Biochemist: The target is a DUF1488 family protein from Sphingomonadales.

Target sequence: MREEFPLHDATFDGIVIMEKVATLYFRATDGRGCEARLSGIDALHMDDFQQGNIVVLFETTTGEPPRKTVGLERLYGSPHPSAAKQYHEKSEAFLARKHRAIEAGELTVVEMVPAIGADLLATCERVEFNYHGHGS

Starting minibinder sequence: MRRSSLRVRIIFEDGSELEVEPDADVTVSEPVDVEIVLNKADVKSLFVLFRPDGSGEIRVRRRDGEELRLTLPPGPNRVRLTVRSR

Structural biologist: Every structure and effect on binding here is a prediction model's presumably reasonable guess, not a measurement.

Biochemist: What does Val79→Asn do to the binder?

Structural biologist: Val79 sits in a strand, forming backbone hydrogen bonds with the target's Asp48 and Phe49 and resting against that phenylalanine. The variant ranks worse, and the prediction cannot place it reliably. Asparagine is polar and less suited to strands, so it probably makes a poor neighbor for the ring. We keep the starting design.

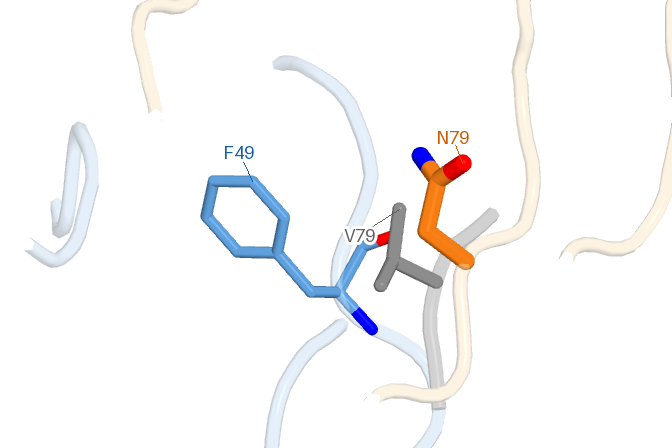
Val79→Asn beside the target's Phe49, with the variant laid onto the earlier pose, the old side chain gray, the new one orange and target residues blue. Each close-up shows one of several predicted models, with close polar atoms joined by dashes; the description keeps to bonds found in a majority of the models.

Biochemist: What about Asn77→Glu + Arg80→Ile?

Structural biologist: The binder's Asn77, in a loop, only grazes the target's Phe49, Gln50 and Gln51. Its strand residue Arg80 lies against the target's His45 and forms a salt bridge with Asp47. The pair comes out far behind in the prediction, with no dependable pose, and is dropped. Removing a positive charge and adding a negative one near an acidic stretch may be the trouble, though neither change can be blamed alone.

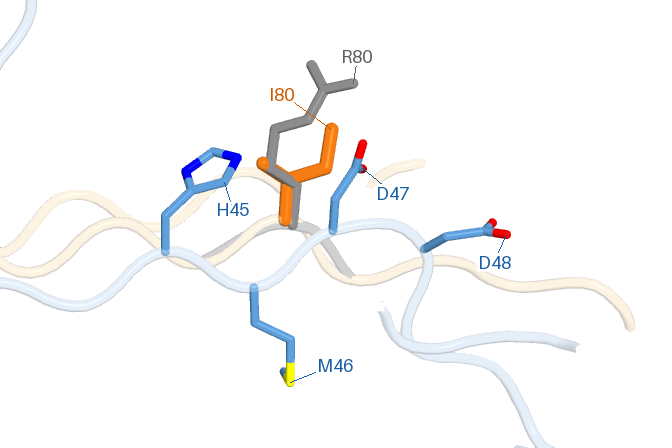
Arg80→Ile with the target's His45, Met46, Asp47 and Asp48.

Biochemist: And Leu81→Met, further along that binder strand?

Structural biologist: Leu81 touches the target's Leu44 and Met46, pairing its backbone with Met46. This variant is predicted to bind better and becomes the best design so far. Methionine keeps the backbone bond while its side chain now meets the target's Ile15; the binder's Arg80 loses some packing against Asp47. A longer, flexible hydrophobic chain seems to reach across this nonpolar patch more easily.

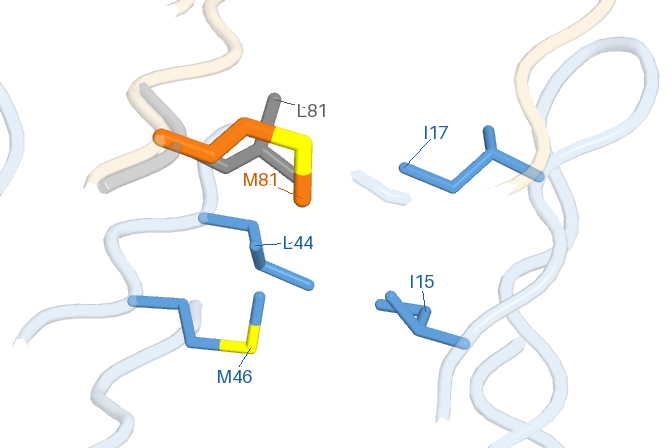
Leu81→Met among the target's Ile15, Ile17, Leu44 and Met46.

Biochemist: How does Leu49→Phe fare?

Structural biologist: The binder's Leu49, on its other interface strand, merely brushes the target's Asp13, Gly14 and Phe49. The calculation favors the change, so it is carried forward with Met81. The new ring lies across the target's Asp13, Gly14, Ile15, Val16 and Tyr25, and the binder's Met81 gains side-chain contact with Met46. Glycine has no side chain, so Gly14 probably leaves an open surface that a flat ring covers well.

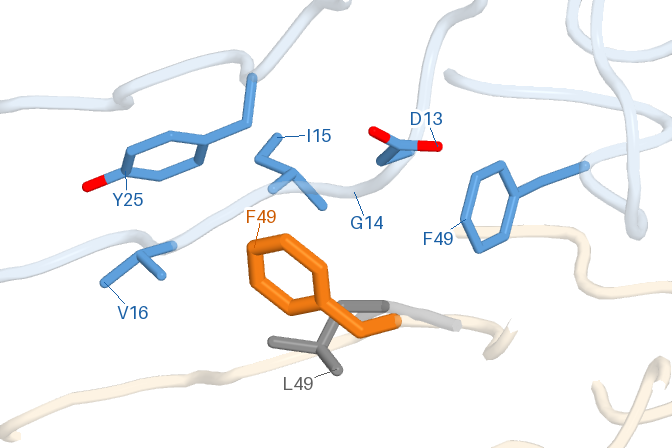
Leu49→Phe with the target's Asp13, Gly14, Ile15, Val16, Tyr25 and Phe49.

Biochemist: What happens with Lys44→Trp + Met81→His?

Structural biologist: The binder's Lys44 pairs its backbone with the target's Glu19, while Met81 nestles against the target's Ile15 and Met46. This variant ranks far worse than the best design so far, and its placement is uncertain. A polar histidine may be unwelcome among those hydrophobic residues, but the bulky tryptophan could also be responsible. Both changes are discarded.

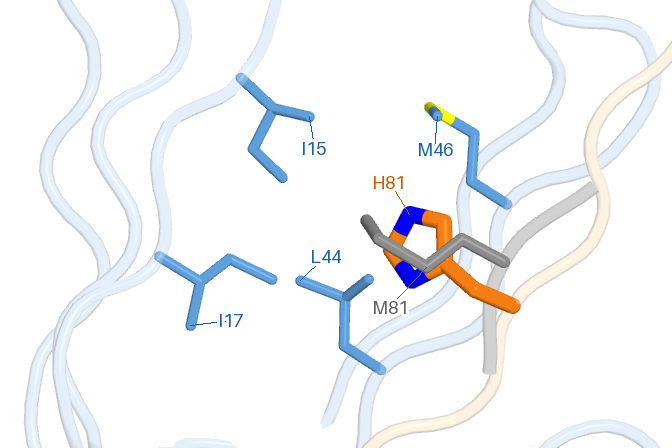
Met81→His among the target's Ile15, Ile17, Leu44 and Met46.

Biochemist: Suppose the change is Arg78→Asn.

Structural biologist: Arg78, a binder strand residue, makes a salt bridge with the target's Asp48. The variant is strongly disfavored by the calculation, so arginine stays. Asparagine only skims the target's Asp48, Phe49 and Gln50, presumably being too short to engage them and lacking the complementary charge.

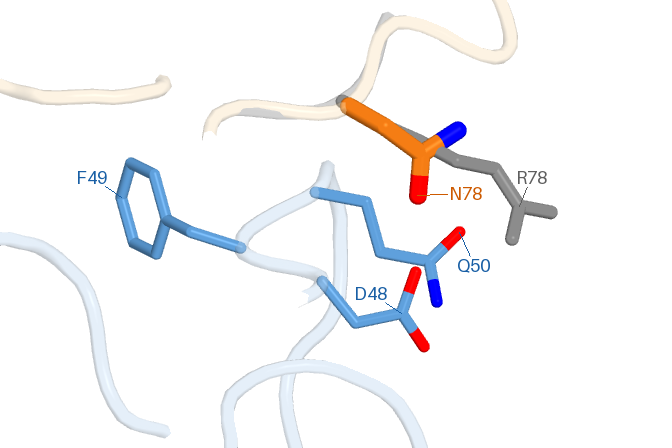
Arg78→Asn near the target's Asp48, Phe49 and Gln50.

Biochemist: What about Phe49→Lys in the binder?

Structural biologist: That ring covers the target's Asp13 through Val16, along with Tyr25. With lysine, the design is predicted to bind far worse. The binder shifts position, leaving Lys49 with only a glancing contact to the target's Asp42. The binder's Val48 loses the target's Ile15, its Phe50 loses a backbone bond to Asp13, and its Arg80 comes off His45. The ring appears to anchor the pose, and we keep it.

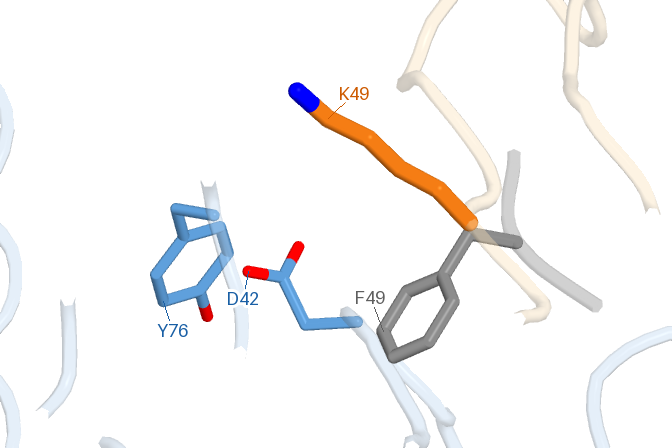
Phe49→Lys with the target's Asp42 and Tyr76, the old binder laid onto the new pose.

Biochemist: And Phe50→Lys + Val79→Tyr?

Structural biologist: The binder's Phe50 has that backbone bond to Asp13 and touches the target's Phe49, Gln50 and Gln51. Its Val79 also leans on the target's Phe49. Together the changes come out far behind, without a trustworthy pose, and are rejected. Both alter the surroundings of one target ring, perhaps adding charge and crowding there, but their effects cannot be separated.

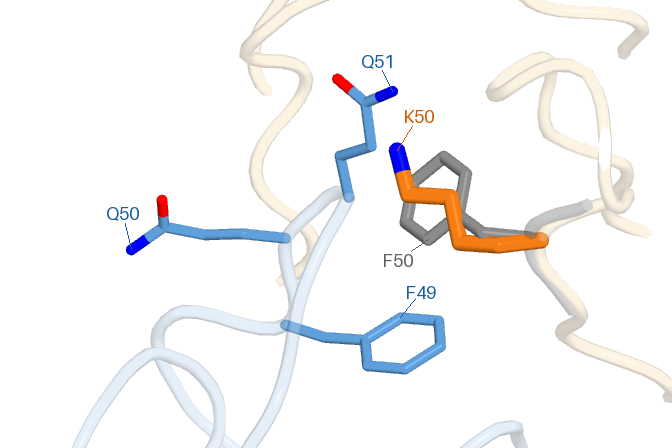
Phe50→Lys beside the target's Phe49, Gln50 and Gln51.

Biochemist: How does Leu46→Glu + Phe47→Arg compare?

Structural biologist: In the binder's strand, Leu46 meets the target's Ile17 through both backbone and side chain, and Phe47 rests on the target's Val16. The pair ranks better and joins the best design so far. Glu46 keeps the backbone bond but gives up the side-chain contact, while Arg47 still lies against Val16. No new salt bridge to the target appears, so the contacts do not explain the gain, and neither change earns individual credit.

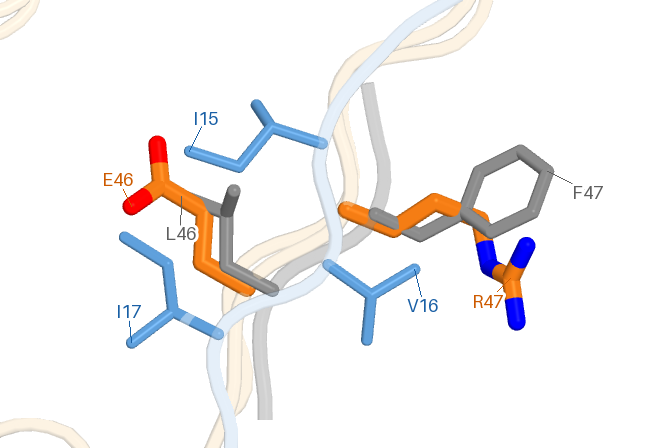
Leu46→Glu + Phe47→Arg along the target's Ile15, Val16 and Ile17.

Biochemist: What does Arg63→Phe do?

Structural biologist: Arg63 reaches from a binder loop to form a salt bridge with the target's Glu19. The variant comes out about level in the prediction, so arginine is retained. Phenylalanine makes no consistent contact with the target, which suggests this bridge contributes little, perhaps because water competes for the charges.

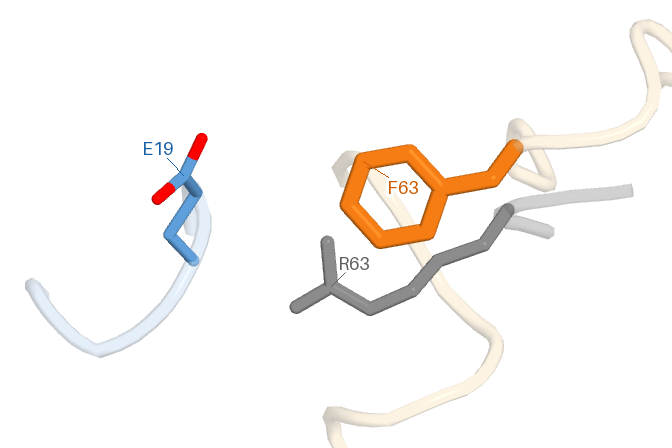
Arg63→Phe near the target's Glu19.

Biochemist: And Arg78→Met?

Structural biologist: The binder's Arg78 is still paired with the target's Asp48. Methionine there is predicted to bind far worse and is not kept. It touches Asp48, but the salt bridge is gone, as is the backbone bond from the binder's Val79 to Asp48. Since both a short polar residue and a long neutral one fall behind, the positive charge is probably what matters.

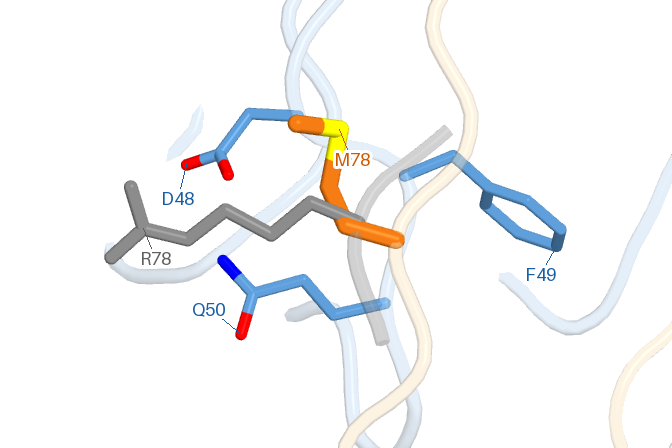
Arg78→Met near the target's Asp48, Phe49 and Gln50.

Biochemist: How about Val48→Gln?

Structural biologist: The binder's Val48 pairs its backbone with the target's Ile15 and fits against Ile15 and the target's Phe49. The calculation disfavors the variant, so valine remains. Glutamine keeps those contacts, and the binder's Lys40 gains a salt bridge to the target's Asp42. However, the binder's Phe50 loses its backbone bond to Asp13, and its Ser85 loses a hydrogen bond to Asp42. A longer, polar side chain likely sits awkwardly between hydrophobic neighbors.

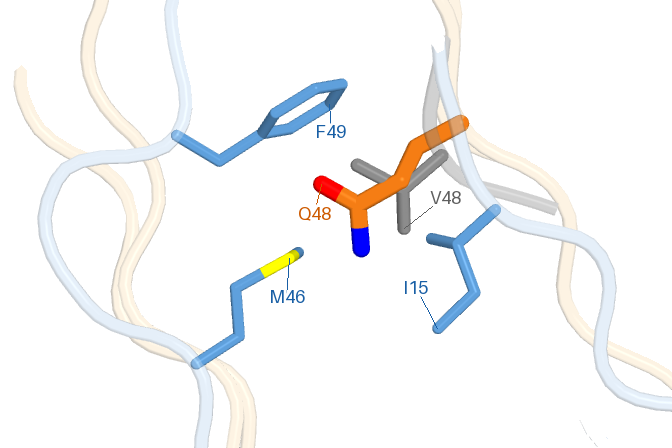
Val48→Gln among the target's Ile15, Met46 and Phe49.

Biochemist: And Val48→Lys at the same position?

Structural biologist: Again the change replaces the valine lodged against the target's Ile15 and Phe49. It ranks far worse and is set aside. Lysine keeps the backbone bond and touches the target's Phe49, but its side chain leaves Ile15. The binder's Phe49 also comes off Ile15 and its Phe50 loses the Asp13 bond, although Met81 picks up the target's Ile17. This hydrophobic site seems to tolerate a charge even less than an amide.

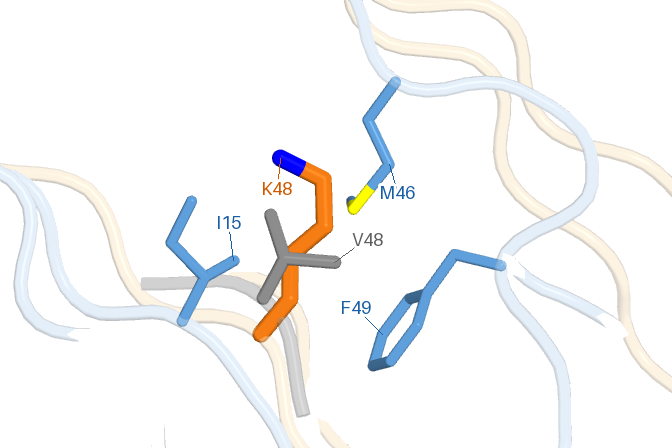
Val48→Lys among the target's Ile15, Met46 and Phe49.

Biochemist: What comes of Thr82→Lys?

Structural biologist: Thr82, in the binder's strand, hydrogen-bonds to the target's His45. The variant comes out far behind in the prediction, so threonine stays. Lysine lies against His45 without that bond, and the binder's Arg80 loses its own contact with the histidine. Farther away, the Val48→Lys pattern recurs: Phe49 and Phe50 of the binder lose Ile15 and Asp13 respectively, while Met81 gains Ile17. Threonine's short hydroxyl-bearing side chain probably helps hold the strands in place.

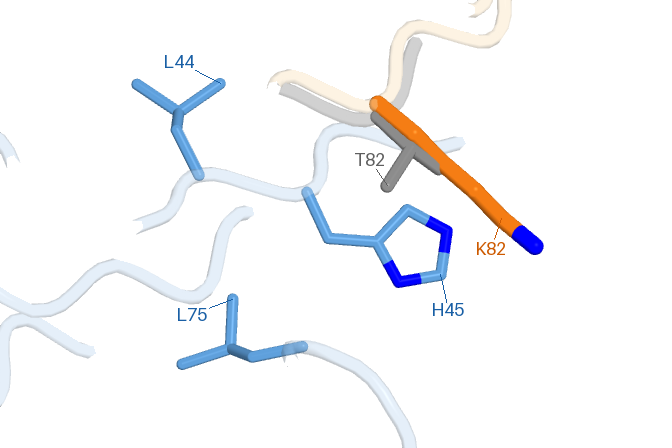
Thr82→Lys with the target's Leu44, His45 and Leu75.

Biochemist: What about Lys40→Phe + Phe50→Thr?

Structural biologist: The binder's Lys40, in a loop, touches the target's Ile41. Its Phe50 bonds to the Asp13 backbone and contacts the target's Phe49, Gln50 and Gln51. This pair is favored by the calculation and becomes the best design so far. Phe40 spreads over the target's Glu19, Lys20 and Ile41. Thr50 keeps the Asp13 bond and the Gln51 contact, and hydrogen-bonds to the backbone of Gln50.

Elsewhere, the binder's Val48 gains the target's Met46, Arg78 gains Gln50 and Ser85 bonds to Lys20, while Val83 loses side-chain contact with Leu44. Broader packing at position 40, a better polar match at 50, or both could explain the result.

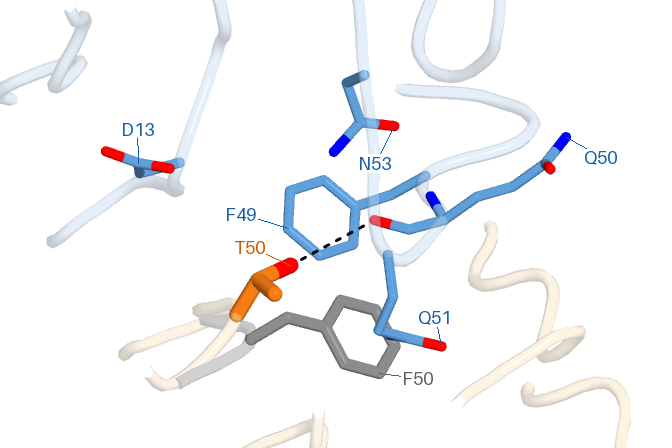
Phe50→Thr with the target's Asp13, Phe49, Gln50, Gln51 and Asn53.

Biochemist: And Arg47→Leu + Arg80→Tyr?

Structural biologist: The binder's Arg47 rests on the target's Val16, and its Arg80 lies against His45 while bridging to Asp47. The variant is predicted to bind far worse and finds no convincing pose, so both arginines stay. Losing the Asp47 bridge would also fit the earlier variant containing Arg80→Ile, but each time a second change clouds the inference.

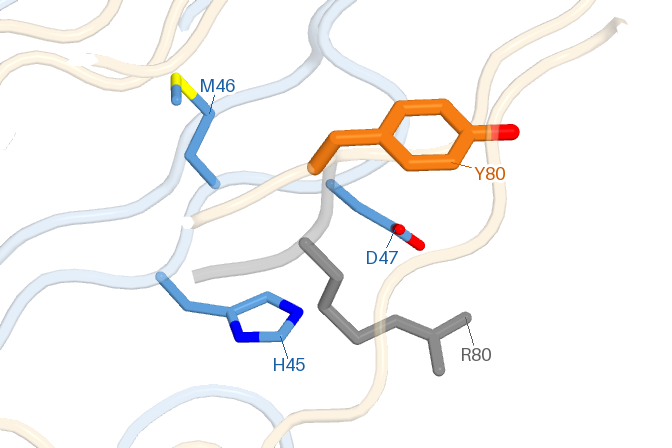
Arg80→Tyr with the target's His45, Met46 and Asp47, the variant laid onto the earlier pose.

Biochemist: Which design is best overall?

Structural biologist: The one carrying Lys40→Phe + Leu46→Glu + Phe47→Arg + Leu49→Phe + Phe50→Thr + Leu81→Met. It ranks far better than the start, and its interface is predicted with confidence.

Final sequence: MRRSSLRVRIIFEDGSELEVEPDADVTVSEPVDVEIVLNFADVKSERVFTRPDGSGEIRVRRRDGEELRLTLPPGPNRVRMTVRSR

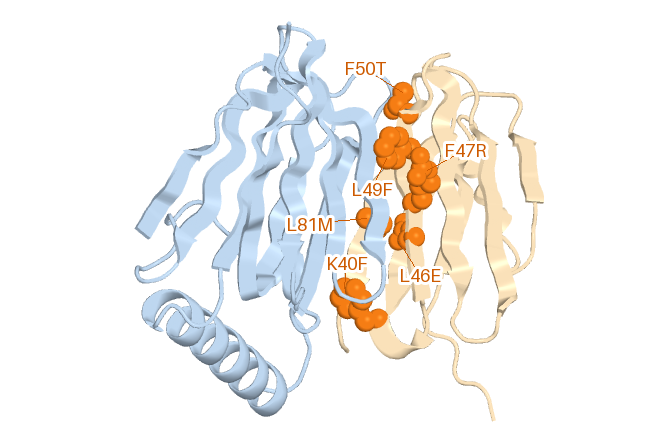
The whole final complex, with the target pale blue, the binder pale orange and the side chains that differ from the start as orange spheres.

Biochemist: So what does this target want from a binder?

Structural biologist: The predictions favor two binder strands paired with the target's backbone: residues 44 to 50 along its Asp13 to Glu19, and residues 79 to 85 along its Asp42 to Phe49. Around the target's Ile15, Met46 and Phe49, they favor hydrophobic side chains, with valine at binder positions 48 and 79 and methionine at 81. Binder position 49 does best with an aromatic ring over the target's Gly14 and Tyr25.

Among polar contacts, the calculation favors the binder's Arg78 facing Asp48, its Thr82 bonding to His45 and, less certainly, its Arg80 facing Asp47. The bridge from Arg63 looks dispensable. Glu46 with Arg47, and Phe40 with Thr50, are supported only as pairs. The predictions argue against polar or charged side chains at binder positions 48 and 79, lysine at 49 or 82, and any loss of the positive charge at 78.